Mutating a Nanobody Against an AsnC/Lrp Ligand Binding Domain

The target was the transcription regulator AsnC/Lrp ligand binding domain-containing protein from Actinomycetes.

Target sequence: MILGYHARIDPSMIGRAFEVHVEFELADQGKDTVEAFEAALVAFEQVVEARRMFGRPDYLALVAVADLPTYEQFMTRQLMALPGLGRLQSRFAMKTIKSEILST

Starting nanobody, numbered sequentially: QVKLEESGGGLVQAGRSLRLSCAASEHTDSIKVMGWFRQAPGKERESVAVILWDSGRASYADSVKGRFTISRDNAKKTLYLQMNSLKPEDTAVYYCAAVRGRRGYGWSWGQGTQVTVSS

Every structure and binding outcome here was computed, and none was measured.

The first variant carried V33A in CDR1. With this mutation included, the binder was predicted to underperform the starting design by a wide margin. V33 had packed against target helix residue A36, whereas the alanine variant could not be placed reliably on the target. Removing two methyl groups probably left too little side chain to reach the helix.

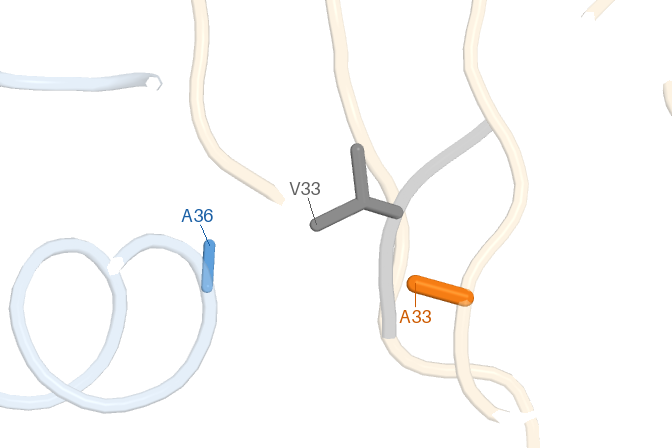
V33A beside target A36, with the old side chain gray, the new one orange and target residues blue. In every panel, a dashed line is a polar contact in that particular model; the description keeps to bonds found in a majority of the models.

Once S59G was introduced in CDR2, the binder became a weaker predicted binder. S59 had only grazed target A81, and the glycine variant had no dependable binding orientation. So faint a contact hardly explains the loss, although glycine may have loosened the backbone. The starting design remained the running best.

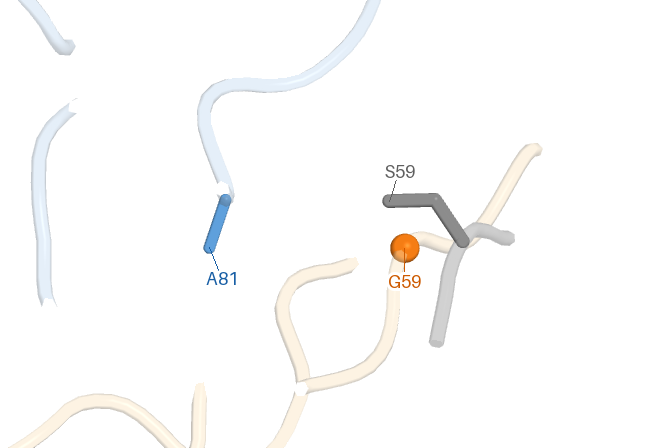
S59G beside target A81.

Calculations indicated that V50F, in CDR2, strongly favored complex formation. Valine had scarcely reached target A81, but phenylalanine lay against the target loop of A81, L82 and P83. Binder F37 also gained packing on target F44, and binder S47 a hydrogen bond to the target's Q78 backbone. The ring probably filled a nonpolar gap and seated the neighboring framework. This variant became the running best.

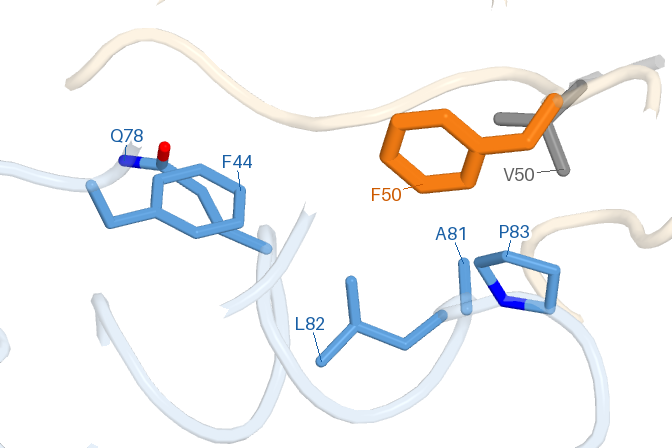
V50F with target F44, Q78, A81, L82 and P83.

With S59V added, the binder was expected to fall far short of the running best. In the F50 background, S59 hydrogen-bonded to the backbone of target A81. Valine, lacking a hydroxyl, packed on target P83 instead. The new contacts of binder F37 and S47 disappeared, as did F50's packing on target L82, suggesting that serine helped keep this region aligned.

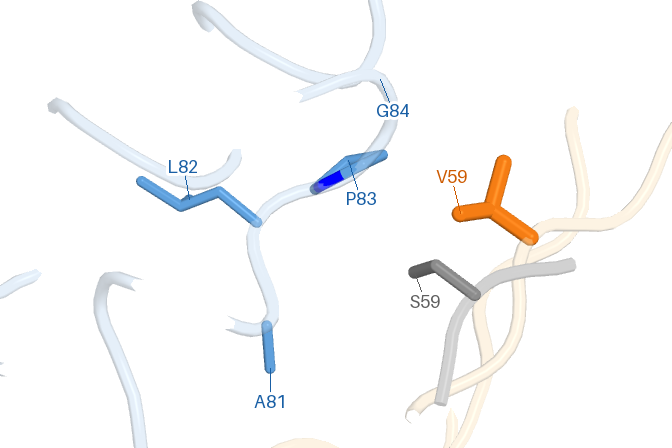
S59V with target A81, L82, P83 and G84.

Once L52Y was introduced in CDR2, predicted binding became neither tighter nor weaker. Leucine had packed on target D32, A36 and P83. Tyrosine touched target T33, A36, F37 and P83 and hydrogen-bonded to the P83 backbone. Elsewhere contacts were exchanged, with binder F37 moving from target F44 to Q78 and binder S47 losing its bond to Q78. Gains and losses apparently cancelled, and leucine was kept.

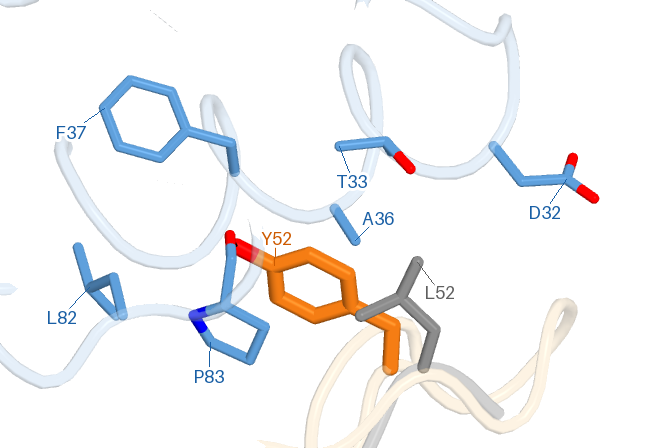
L52Y with target D32, T33, A36, F37, L82 and P83.

Calculations indicated that F50I strongly disfavored complex formation. Of the phenylalanine's partners, target A81, L82 and P83, isoleucine kept only A81. The binder shifted, losing the F37 packing on target F44 and the S47 and S59 hydrogen bonds to the target's Q78 and A81 backbones. Hydrophobicity alone seemed insufficient here without the reach of a flat ring.

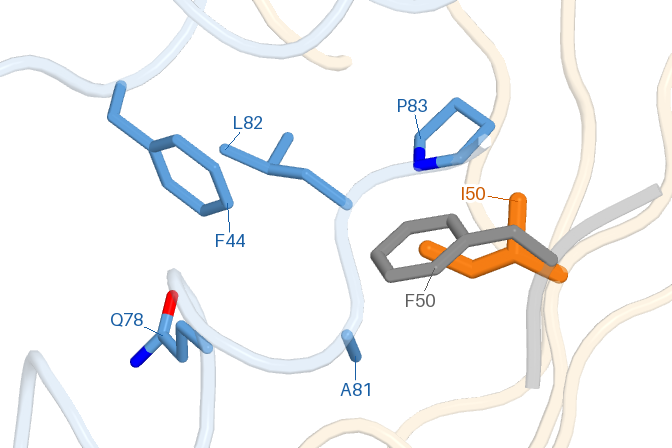
F50I with target F44, Q78, A81, L82 and P83.

With V33W included, the binder was predicted to trail the running best badly. Valine's packing on target A36 gave way to a model with no reliable placement. Alanine had seemed too small, and tryptophan was probably too bulky to fit against the helix.

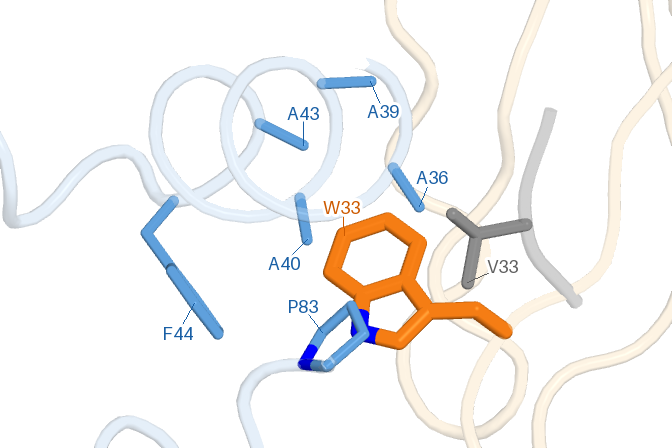
V33W with target A36, A39, A40, A43, F44 and P83.

Once K32Y was introduced in CDR1, modelled binding weakened. Lysine had formed a salt bridge with target E35, while tyrosine merely brushed target E35 and A39. The ring apparently offered too little packing to replace the charge pair.

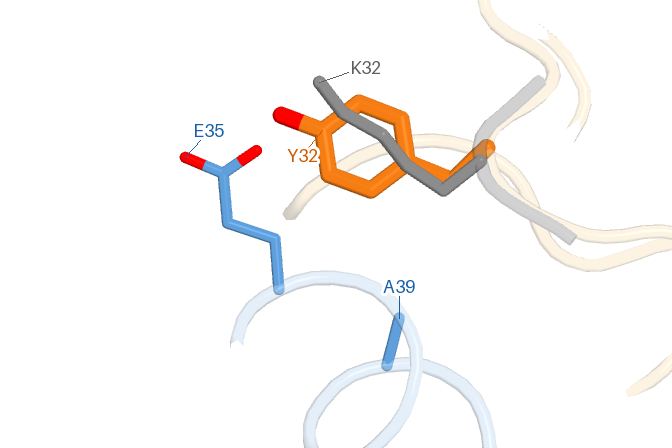
K32Y with target E35 and A39.

Calculations indicated that S59D disfavored complex formation. Aspartate gave up serine's hydrogen bond to the target A81 backbone, instead packing on target P83 and bonding to the G84 backbone. A carboxylate normally cannot donate a hydrogen bond as a hydroxyl does, which may explain the change of partner and the poorer fit.

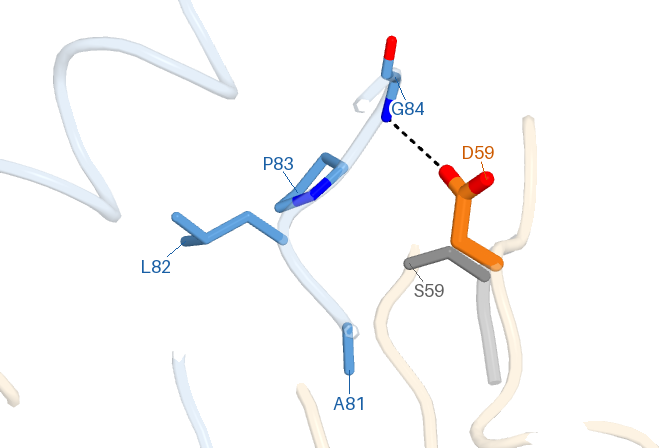
S59D with target A81, L82, P83 and G84.

With V99L included in CDR3, the binder was expected to do much worse than the running best. Valine had packed on target A39 and A43, and the leucine variant found no convincing orientation. The longer side chain probably crowded this closely approached helix.

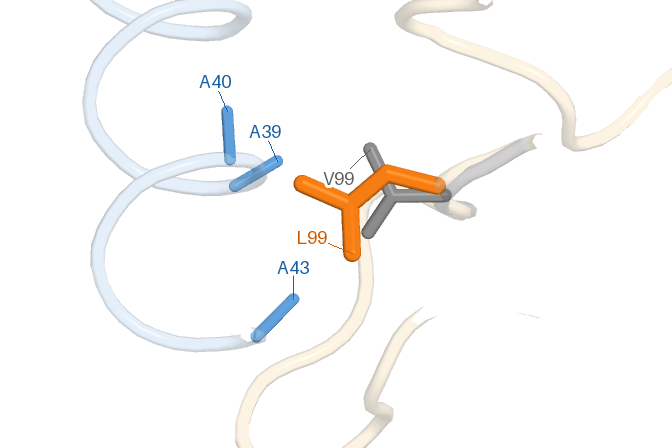
V99L, overlaid on the earlier design's pose, with target A39, A40 and A43.

Once V99A was introduced, the binder became a tighter predicted binder. Alanine kept target A39 and gave up A43, but binder K32 gained packing on target A39, and binder V33 on A39 and A40. Binder K43 also no longer sat near the like-charged target R77. Trimming the side chain probably let CDR1 settle closer to the helix. The running best now carried V50F and V99A.

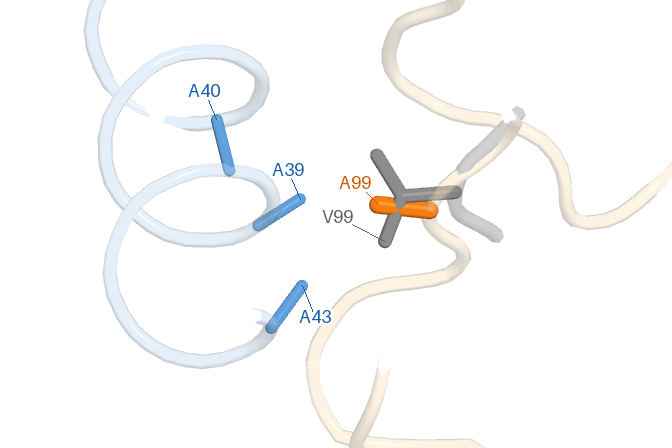
V99A with target A39, A40 and A43.

Calculations indicated that V33N strongly disfavored complex formation. V33 by now packed on target A36, A39 and A40, and the asparagine variant could not be positioned with confidence. Although similar in size, asparagine is polar, and these alanine side chains offer its amide no hydrogen-bond partner.

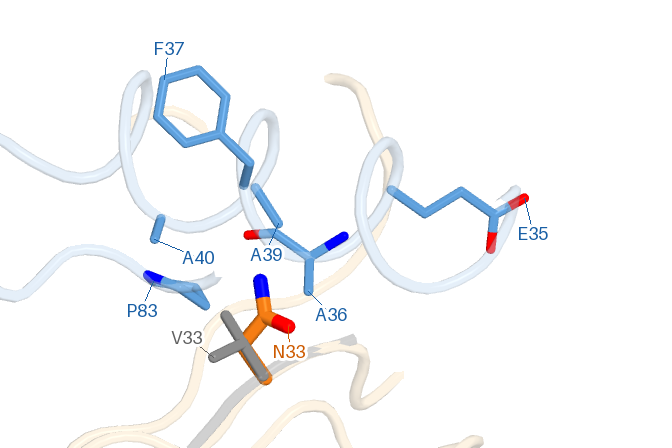
V33N, overlaid on the earlier design's pose, with target E35, A36, F37, A39, A40 and P83.

With W107P included in CDR3, the binder was predicted to lag far behind the running best. Tryptophan had covered target A40, A43 and F44 and made a backbone-to-backbone hydrogen bond with A43. The proline variant had no trustworthy placement. Proline removes the aromatic surface and restricts the backbone, and either could have mattered.

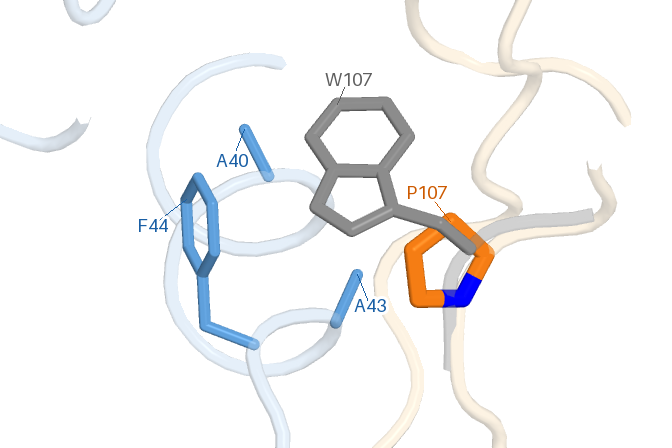
W107P, overlaid on the earlier design's pose, with target A40, A43 and F44.

Once W107I was introduced, modelled binding became much weaker. Again, no dependable arrangement replaced tryptophan's contacts with target A40, A43 and F44. Isoleucine is nonpolar and has an ordinary backbone, so the missing ring was the likelier cause.

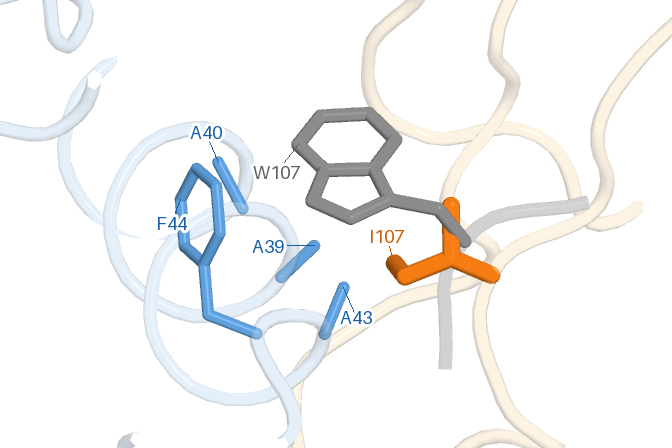
W107I, overlaid on the earlier design's pose, with target A39, A40, A43 and F44.

Calculations indicated that W107Y was roughly neutral toward complex formation. Tyrosine preserved the packing on target A40, A43 and F44 and the backbone bond with A43. It added a hydrogen bond to the A40 backbone, and binder F50 also reached A40. These extras brought no clear benefit and tryptophan stayed, but either aromatic ring seemed able to cover the patch.

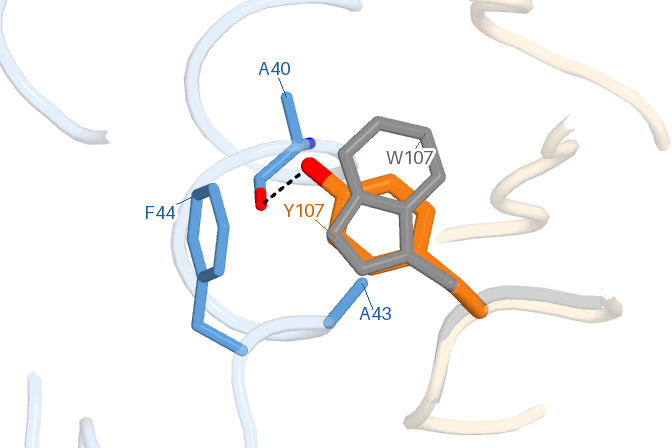
W107Y with target A40, A43 and F44.

With R57N included in CDR2, the binder was expected to track the running best closely. Arginine had formed a salt bridge with target D28 and a hydrogen bond with target T33, while asparagine made no lasting contact. Binder K43 and D54 also approached the like charges of target R77 and D32. The contacts did not explain the unchanged outcome, though water may compete effectively for arginine's polar partners. R57 was retained.

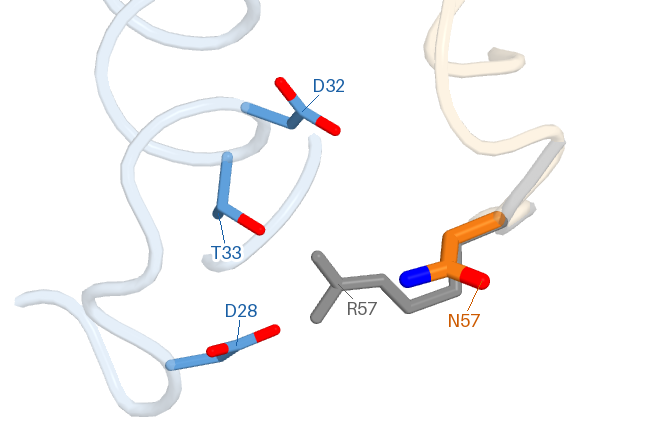
R57N with target D28, D32 and T33.

Once Y105R was introduced in CDR3, predicted binding was about the same. Tyrosine had packed on target V42, arginine found no steady partner, and binder K43 came near target R77. The V42 contact apparently contributed little, and the mutation was not carried forward.

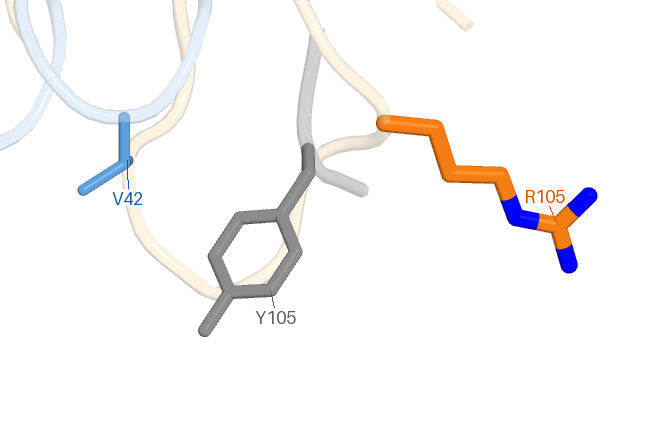
Y105R beside target V42.

Calculations indicated that S55G, in CDR2, had little effect on complex formation. Serine's hydrogen bond to target D32 dwindled to a glancing contact, binder D54 approached that same acidic residue, and binder W107 lost its backbone bond with target A43. Both hydrogen bonds therefore seemed dispensable in this setting. The running best was unchanged.

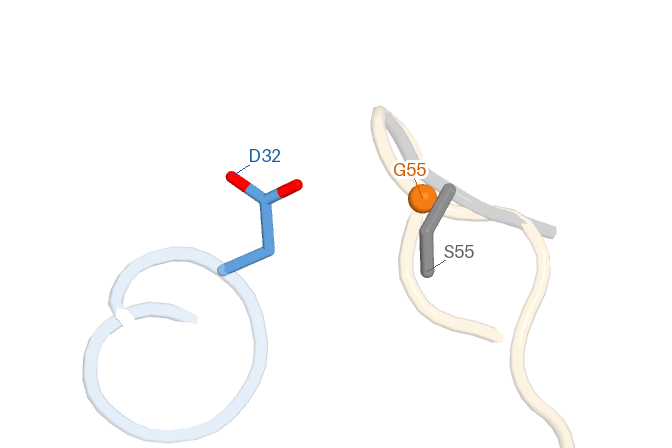
S55G beside target D32.

With L52V included, the binder was predicted to outbind the running best. Valine kept leucine's packing on target D32, T33 and A36 but no longer reached P83. Binder D54 packed against target D32 despite their like charges. The binder also lost the E46 salt bridge to target R77 and the S55 and R57 hydrogen bonds to target D32 and T33. These changes did not account for the gain, though a compact side chain may have sat more comfortably against the helix. The mutation was kept.

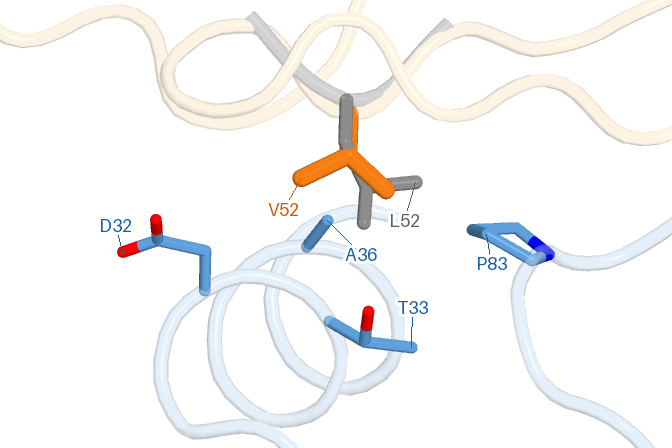
L52V with target D32, T33, A36 and P83.

The best design overall combined V50F, L52V and V99A. It had a confidently modelled interface and was predicted to bind far better than the starting nanobody.

Final sequence: QVKLEESGGGLVQAGRSLRLSCAASEHTDSIKVMGWFRQAPGKERESVAFIVWDSGRASYADSVKGRFTISRDNAKKTLYLQMNSLKPEDTAVYYCAAARGRRGYGWSWGQGTQVTVSS

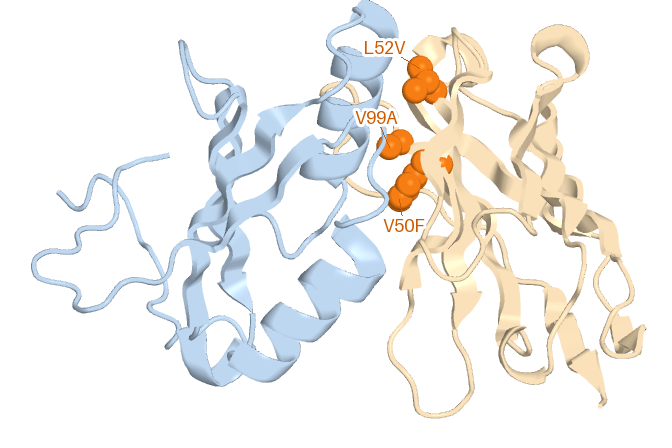
The final complex, with the target pale blue, the binder pale orange and the side chains that differ from the start as orange spheres.

The predictions favored a binder that fitted closely over the target's alanine-rich helix face, from A36 to A43, and over its A81 to P83 loop. On the helix, they favored nonpolar valine at binder position 33, a small alanine at 99, and tryptophan or tyrosine at 107, where the ring also reached target F44. On the loop, they favored phenylalanine at binder position 50 and serine at 59, hydrogen-bonded to the target A81 backbone. Lysine at binder position 32 suited target E35, and valine did best at 52, although tyrosine was tolerated. Binder positions 55, 57 and 105 each accepted the one replacement tried.

The changes to avoid, according to these models, were shrinking, greatly enlarging or adding polarity at binder position 33, adding bulk at 99, removing the ring at 50 or 107, and giving up S59 or K32. Side chains of the right size and shape were favored over a simple increase in contacts.